Side-chain replacements in a minibinder against an Aerococcus EIIA protein

A histidine on a loop, with a second histidine on a nearby helix, marks the site on the target, the ascorbate-specific PTS system EIIA component from Aerococcus.

Target sequence: MTDFIQPNRMALQIDLDNPEAAIQFGGNLLEVDGLITPAYTQAMLDRYRDQGPYFVIAPGIAFPHARPEEGALATGFSLVTFKQPIVFSHPTNDPVHLMLCLSATDSQKHLEALMQLAELLQSEALKQKWFQSSDKATILADLNDLGGYDL

Starting minibinder, 69 residues: NEEEEEEEESEEDEEYKKFLKKVIKKLKKNKKNGDDKKVKVLMEILYHHAIAFGFDELLKILDEIKKEQ

Here is the predicted structure of the unmutated complex.
């Protein structure tokens, strides 16, 4: 089930070195594909500056988002992995290897997408595979195999 | 009559509410079973979801479930 993550919104093993550049990059993937406005990307940056790295919700994984009224146009993710993992200054979950920027206009689709990621959040093997992969097809195949609602 | 027809809930709102209830039931089942990893993941997902949409009632429910340790 890949409705929420498409190959053109994925960028693997990207050479970036700071959190704000990472958030801007992940937001731009959504902007170019029409899922968010530039204001939404700015809102994600503002939240990082104001509230710190609270969206680094699991070891190695960041999940930036803003509120729908701040510029969400369609529901979906961008998926970015980094050649060198990035320090977001989270006390326990740094460094970040994988960032999923979320846009959501529909509460059901938002929750469905998060439930699909629940399996990733529980699997160290799957996380390490995705952190190291340079092949979008591998990640997309894994997404199709996830049983999302089986926690 | 005319006012009732204008005030009918959408099928999408009811479908969402059913789905949300299923996820909360799964959270409570995993908590009863002592599956701390699944509870942690589901709590993080539901808090993140509730914050994204400003669902204050869901935040209250999650706070209550968290206290039932």
């Amino acid at each position: 089930m890949t409705d929420f993550i498409q190959p053109n919104r994925m960028a693997l093993q990207i050479d970036l070195d700071n959190p704000e550049a990472a958030i801007q990059f992940g937001g731009n993937l959504l902007e170019v594909d029409g899922l968010i406005t530039p204001a939404y990307t700015q809102a994600m940056l503002d939240r990082y500056r104001d509230q710190g790295p609270y969206f680094v919700i699991a070891p190695g994984i960041a999940f930036p988002h803003a509120r729908p009224e701040e510029g969400a146009l369609a529901t979906g993710f961008s998926l970015v992995t980094f050649k060198q993992p990035i320090v977001f200054s989270h006390p326990t979950n740094d460094p970040v290897h994988l960032m999923l920027c979320l846009s959501a206009t529909d509460s059901q689709k938002h929750l469905e997408a998060l439930m699909q990621l629940a399996e990733l959040l529980q699997s160290e093997a799957l996380k390490q595979k995705w952190f190291q992969s340079s092949d979008k097809a591998t990640i997309l195949a894994d997404l199709n195999d996830l049983g999302g609602y089986d926690l | 009559n005319e006012e009732e027809e204008e005030e009918e809930e959408s099928e999408e709102d009811e479908e969402y509410k059913k789905f949300l209830k299923k996820v909360i039931k799964k959270l409570k089942k995993n908590k009863k079973n002592g599956d701390d990893k699944k509870v942690k993941v589901l709590m993080e997902i539901l808090y993140h979801h509730a914050i994204a949409f400003g669902f204050d009632e869901l935040l209250k429910i999650l706070d209550e479930i968290k206290k039932e340790q």

Every structure and binding outcome here comes from prediction, and none has been measured. The binder faces the target mainly with its first two helices. All replacements are in the binder, and each mutant is compared with the working design, meaning the best one so far.

1. Problem: Does E44A make this binder stickier to the target? Solution: Yes, it is predicted to be stickier. Glu44 in helix 2 only grazes target Ile57, whereas alanine settles against it, although binder His48 loses a hydrogen bond to target His65. Removing a charge beside a hydrophobic side chain probably helps. E44A is carried forward.

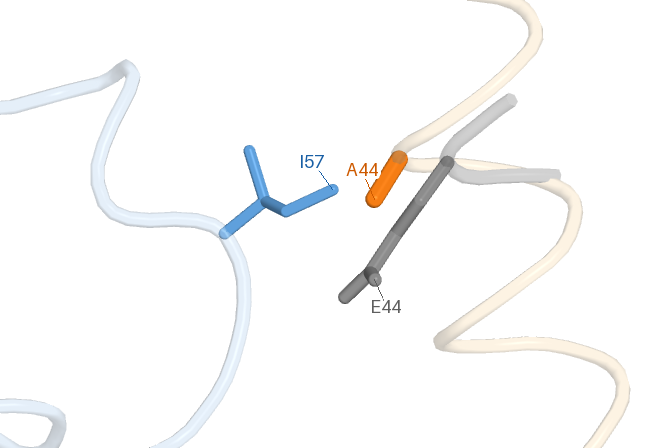
E44A beside target Ile57, with the old side chain gray, the new one orange and the target blue. Only one of the repeated predictions is pictured each time, with dashes for its possible hydrogen bonds; some don't hold up in repeat predictions, and the text doesn't count them.

2. Problem: Do F19L, D56E and K67A together make the binder stick better? Solution: Yes, predicted binding improves, and all three are kept. Leu19 in helix 1 lies against target Leu111 and Glu112, as phenylalanine does. Positions 56 and 67 in helix 3 make no lasting target contact before or after. The contacts do not explain the gain, and no single replacement can claim it.

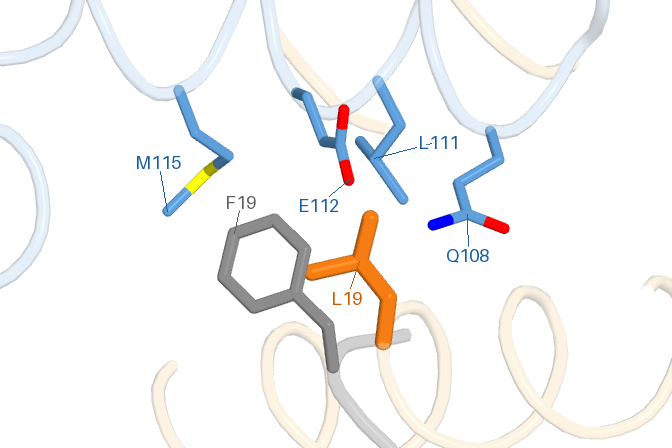
F19L with target Gln108, Leu111, Glu112 and Met115.

3. Problem: Does H48V raise binding? Solution: It doesn't; it lowers predicted binding. His48 in helix 2 touches target Phe55, Ile57, Phe63, His65 and Leu114 and hydrogen-bonds to the Phe63 backbone. Valine retains only Ile57 and Leu114, so it seems too short to fill this pocket. His48 stays.

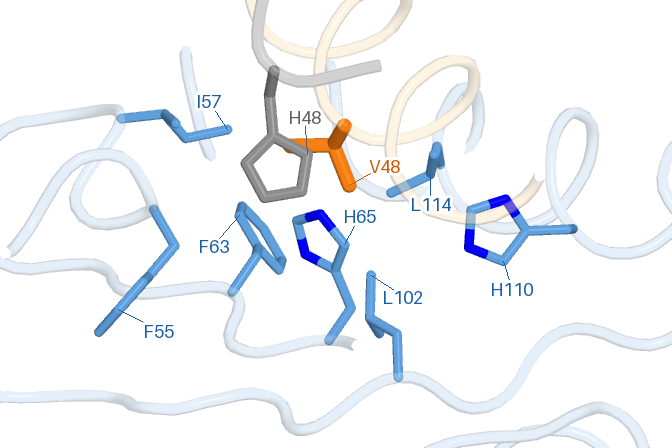
H48V among target Phe55, Ile57, Phe63, His65 and Leu114.

4. Problem: How does the N1S mutant fare compared with the working design? Solution: It is predicted to fare about equally. Neither asparagine nor serine at the binder's amino terminus holds a contact with the target, which probably explains the indifference. The replacement is not kept.

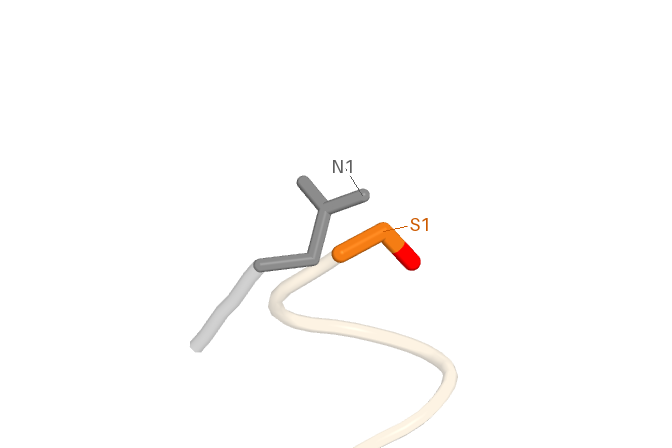
N1S, with the old binder laid onto the new pose and no target residue near enough to draw.

5. Problem: Is binding gained or reduced with H49W? Solution: Greatly reduced, in the prediction. His49 in helix 2 nestles among target Ser107, His110 and Leu111 and hydrogen-bonds to His110. Tryptophan keeps these neighbours but bonds to the Ser107 backbone instead. Binder Tyr16 loses target Ser107 and Gln108, and binder Leu19 loses target Glu112, suggesting that the larger ring crowds helix 1 away. The mutant is dropped.

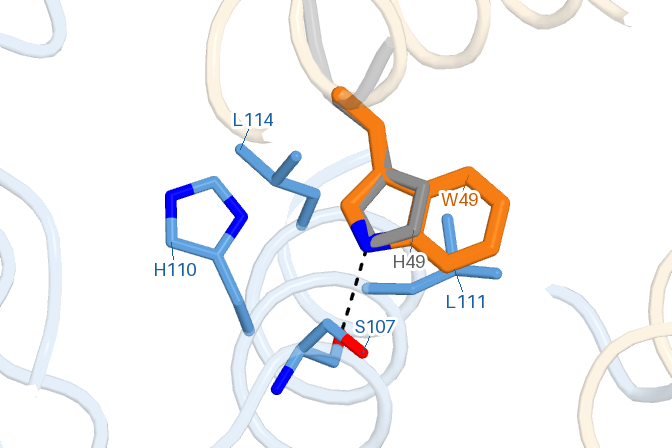
H49W with target Ser107, His110, Leu111 and Leu114.

6. Problem: Does H48I make this binder stickier? Solution: No, it is predicted to be less sticky, and histidine stays. Isoleucine reaches target Ile57, His65 and Leu114 but gives up target Phe55 and Phe63, including the backbone hydrogen bond. Like valine, it branches close to the backbone, a shape that may suit neither this pocket nor the helix.

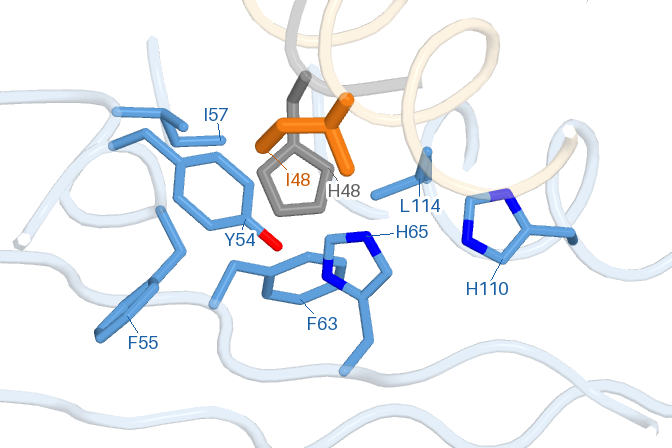
H48I among target Phe55, Ile57, Phe63, His65 and Leu114.

7. Problem: Does V23A help the binder stick to the target? Solution: No, it makes predicted binding far worse. Val23 in helix 1 rests on target Leu111 and Met115, while alanine reaches only Met115, and binder Ile45 loses that methionine. The smaller side chain probably leaves a hydrophobic gap, which a new salt bridge from binder Lys22 to target Asp150 does not offset. Valine stays.

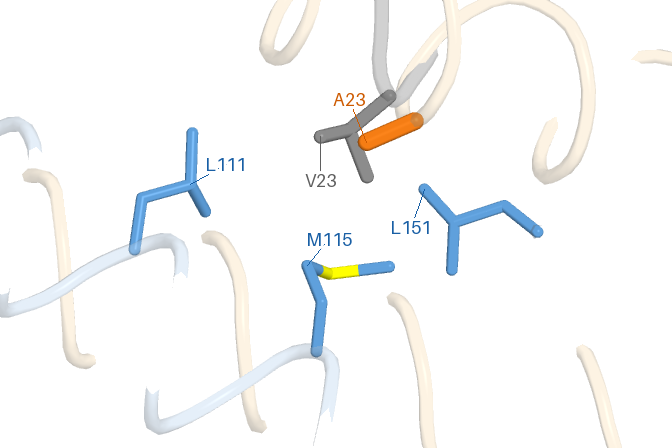
V23A with target Leu111, Met115 and Leu151.

8. Problem: Do Y16Q and I45V raise binding? Solution: They don't; computed binding falls, and neither is kept. Tyr16 in helix 1 leans on target Ser107 and Gln108, whereas glutamine merely brushes Gln108. Ile45 in helix 2 spans target Leu114, Met115, Ala118 and Leu121, whereas valine meets only Leu114. Either loss of packing could be responsible.

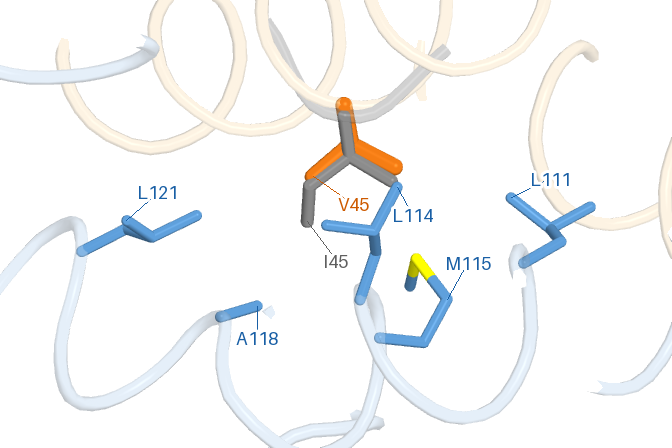
I45V with target Leu114, Met115, Ala118 and Leu121.

9. Problem: How does the mutant with K26L and A52Y fare? Solution: It is predicted to fare better and becomes the working design. In helix 1, Leu26 trades lysine's hydrogen bonds to the backbone of target Tyr149 and Leu151 for packing against them. In helix 2, Ala52 hardly reaches the target, while tyrosine lies against target His65, Ala66, Arg67, Pro68, Ala104 and His110 and hydrogen-bonds to the Ala104 backbone. Binder His48 loses some contacts, but newly buried surface at either position may outweigh that.

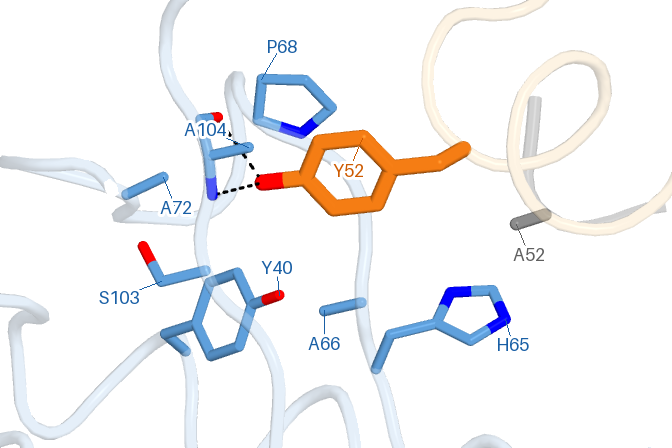
A52Y with target His65, Ala66, Pro68 and Ala104.

10. Problem: Is binding gained or reduced with Y16R and K38L? Solution: Predicted binding is sharply reduced, so both are dropped. Arginine forfeits Tyr16's packing against target Ser107 and Gln108, along with a backbone hydrogen bond to Gln108. Leu38 in helix 2 keeps lysine's contact with target Tyr149 and adds target Gln122, while binder Leu42 loses Tyr149. The missing tyrosine is a plausible cause, though it is not isolated.

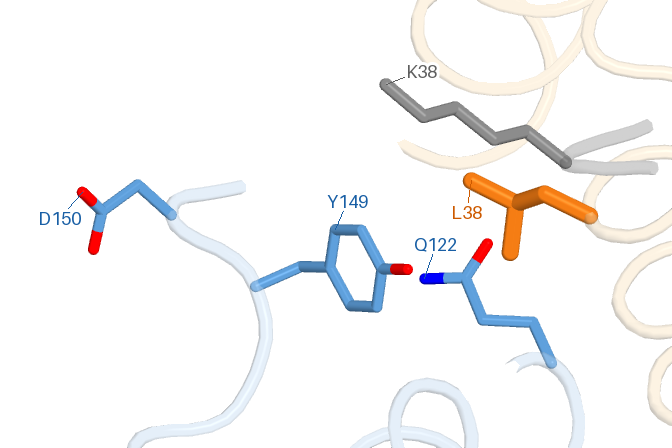
K38L with target Gln122, Tyr149 and Asp150.

11. Problem: Does H49N make this binder stickier? Solution: No, it is predicted to be far less sticky. Asparagine still hydrogen-bonds to target His110 but swaps packing against target Ser107 for a bond to its backbone, and binder Tyr16 loses its bond to target Gln108. Since both larger and smaller side chains do badly, histidine's particular shape seems to matter beyond its hydrogen bond. His49 stays.

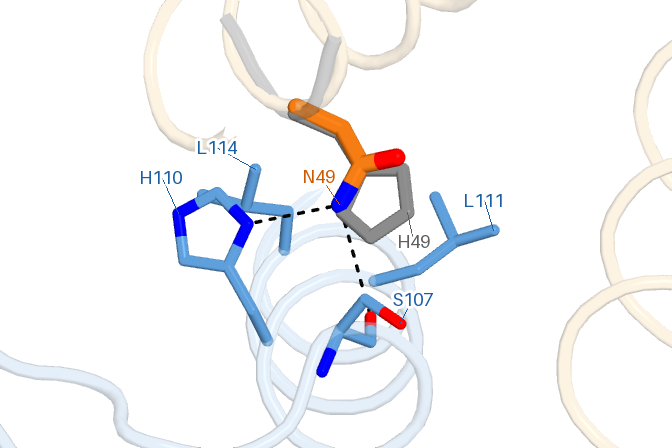
H49N with target Ser107, His110, Leu111 and Leu114.

12. Problem: Do H48L and Y52A make the binder stick better? Solution: No, predicted binding stays roughly where it is, and neither is adopted. Leu48 keeps histidine's contacts with target Phe63, His65 and Leu114 and adds target Tyr54, Phe55 and Ile57. Ala52 retains only His65 from tyrosine's broad footprint. A gain at 48 may cancel a loss at 52, or both effects may be small.

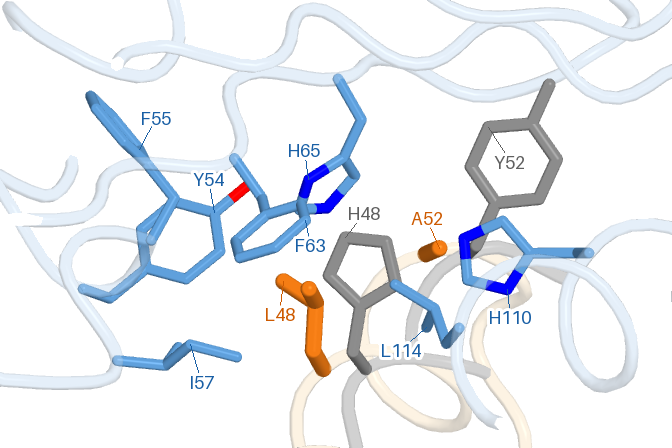
Y52A and H48L with target Tyr54, Phe55, Ile57, Phe63 and His65.

13. Problem: Does F53Q raise binding? Solution: It doesn't; modelled binding drops. Phe53, late in helix 2, covers target Pro68, Asp106, Ser107 and His110. Glutamine holds only Ser107, with a hydrogen bond, and binder Tyr52 loses target Arg67 and Pro68. The phenyl ring probably both covers this patch and steadies its neighbour, and it is retained.

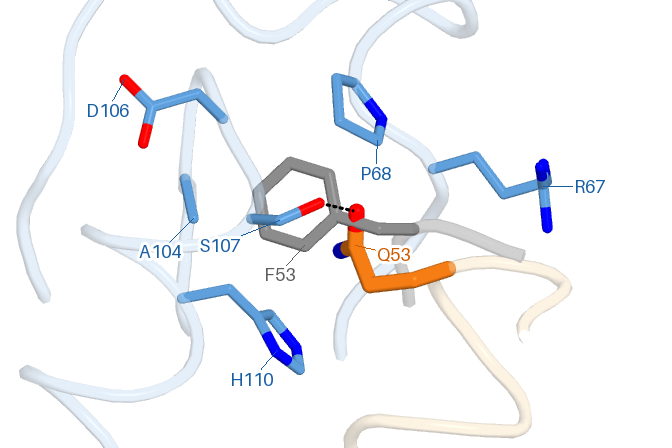
F53Q with target Pro68, Asp106, Ser107 and His110.

14. Problem: How does the mutant with L19P and L42P fare? Solution: It is predicted to fare far worse and is discarded. Leu19 in helix 1 contacts target Leu111 and Glu112, and Leu42 in helix 2 contacts target Met115 and Tyr149. With the prolines, the binder cannot be placed reliably on the target. Proline lacks the backbone hydrogen a helix needs, so the fold itself may suffer.

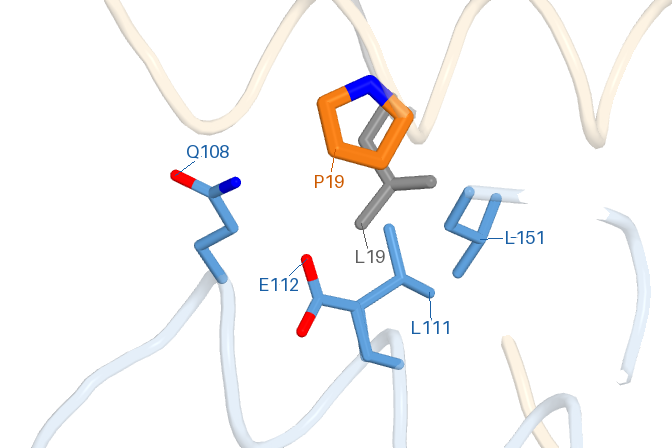
L19P with target Gln108, Leu111, Glu112 and Leu151.

15. Problem: Is binding gained or reduced with V41S, H49Q and Y52L? Solution: Heavily reduced, as computed, and none is kept. Val41 in helix 2 touches target Ala118, Leu121 and Gln122; serine keeps only Ala118, bonding to its backbone. Gln49 hydrogen-bonds to target His65 and His110 but leaves Ser107 and Leu111 for Leu114. Leu52 gains target Arg47 and loses Pro68, Ala104 and His110. The whole binder shifts, so the blame cannot be divided.

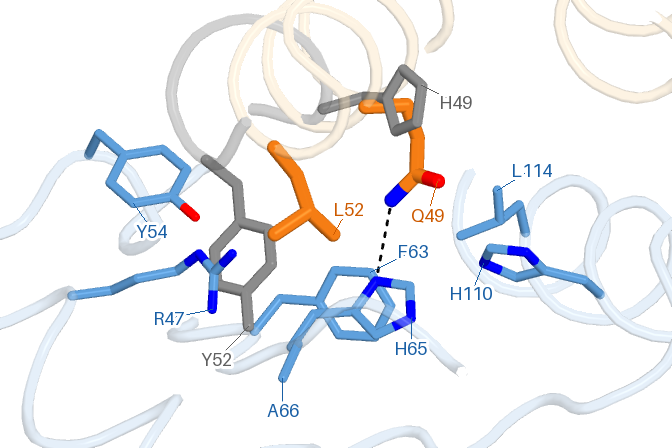
Y52L and H49Q with target Arg47, His65, His110 and Leu114, the old binder laid onto the new pose.

16. Problem: Do K37T and I51D make this binder stickier? Solution: No, it is predicted to be about equally sticky. In helix 2, Thr37 rests against target Gln122, which lysine only skims. Ile51 scarcely meets target His65 and Arg67, while aspartate hydrogen-bonds to His65 and forms a salt bridge with target Arg47. The cost of stripping water from these groups may cancel the benefit. Neither replacement is kept.

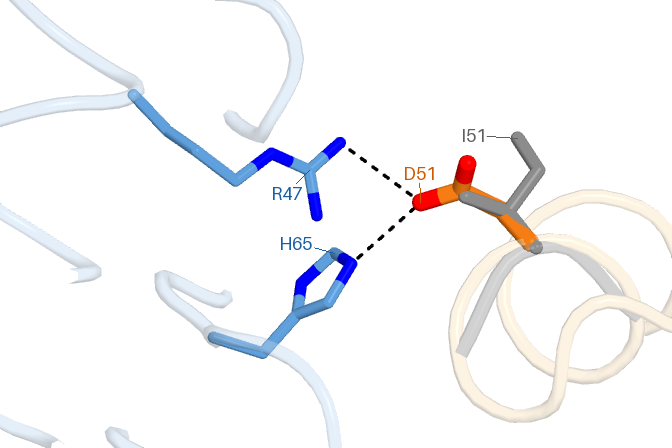
I51D with target Arg47 and His65.

17. Problem: Do N30A and I51D make the binder stick better? Solution: No, expected binding is roughly unchanged, and the working design stands. Position 30 in helix 1 has no stable target contact as either residue. Asp51 again pairs with target Arg47 and His65, and a second level result suggests that these bonds bring little net gain.

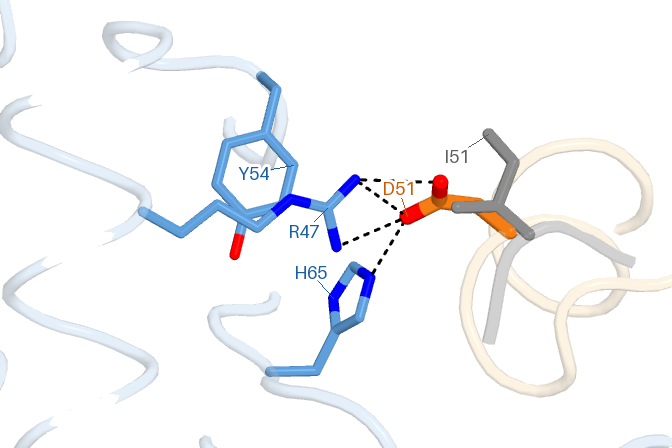
I51D with target Arg47, Tyr54 and His65.

18. Problem: Do L19I and K38L raise binding? Solution: They don't; they lower predicted binding and are set aside. Ile19 keeps target Glu112 and gains Gln108 and Leu151 but loses Leu111, and binder Tyr16 loses its bond to Gln108. Leu38 again adds target Gln122 while binder Leu42 loses target Tyr149. Either replacement could be at fault.

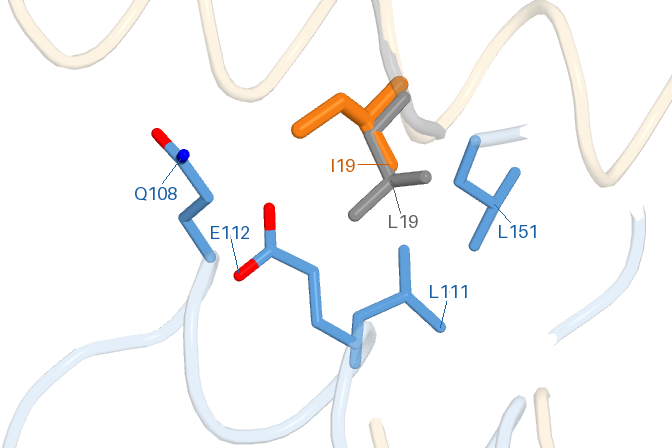
L19I with target Gln108, Leu111, Glu112 and Leu151.

The best design overall is mutant 9, which carries F19L, K26L, E44A, A52Y, D56E and K67A. It is predicted to bind far better than the start, with a confidently modelled interface.

Final sequence: NEEEEEEEESEEDEEYKKLLKKVIKLLKKNKKNGDDKKVKVLMAILYHHAIYFGFEELLKILDEIKAEQ

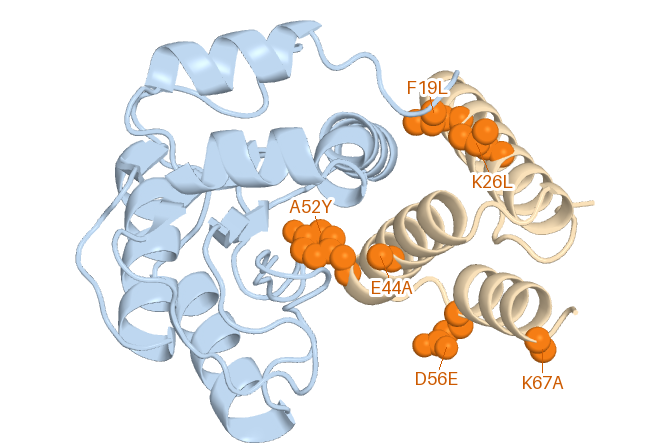
The final complex, with the target pale blue, the binder pale orange and side chains that differ from the start as orange spheres.

What does this target want from a binder? The predictions favor hydrophobic cover along the target helix bearing Leu111, Leu114, Met115, Ala118 and Leu121, supplied by binder Leu19, Leu20, Val23, Val41, Leu42 and Ile45. Of these, Val23 has the clearest support, since trimming it alone costs heavily. They also favor histidine at binder position 49 facing target His110, phenylalanine at 53 over target Pro68 and Ser107, and alanine over glutamate at 44. Position 48 appears to need a side chain that reaches target Phe63, as histidine and leucine do.

Evidence from combined replacements is less certain, but it points to tyrosine at binder position 16 against target Ser107 and Gln108, leucine at 26 against target Tyr149 and Leu151, and tyrosine at 52 along the target's His65 loop.

The predictions disfavor valine or isoleucine at 48, tryptophan or asparagine at 49, prolines within the interface helices, and giving up packing for polar bonds. At this site, an added hydrogen bond or salt bridge is no guarantee of better predicted binding.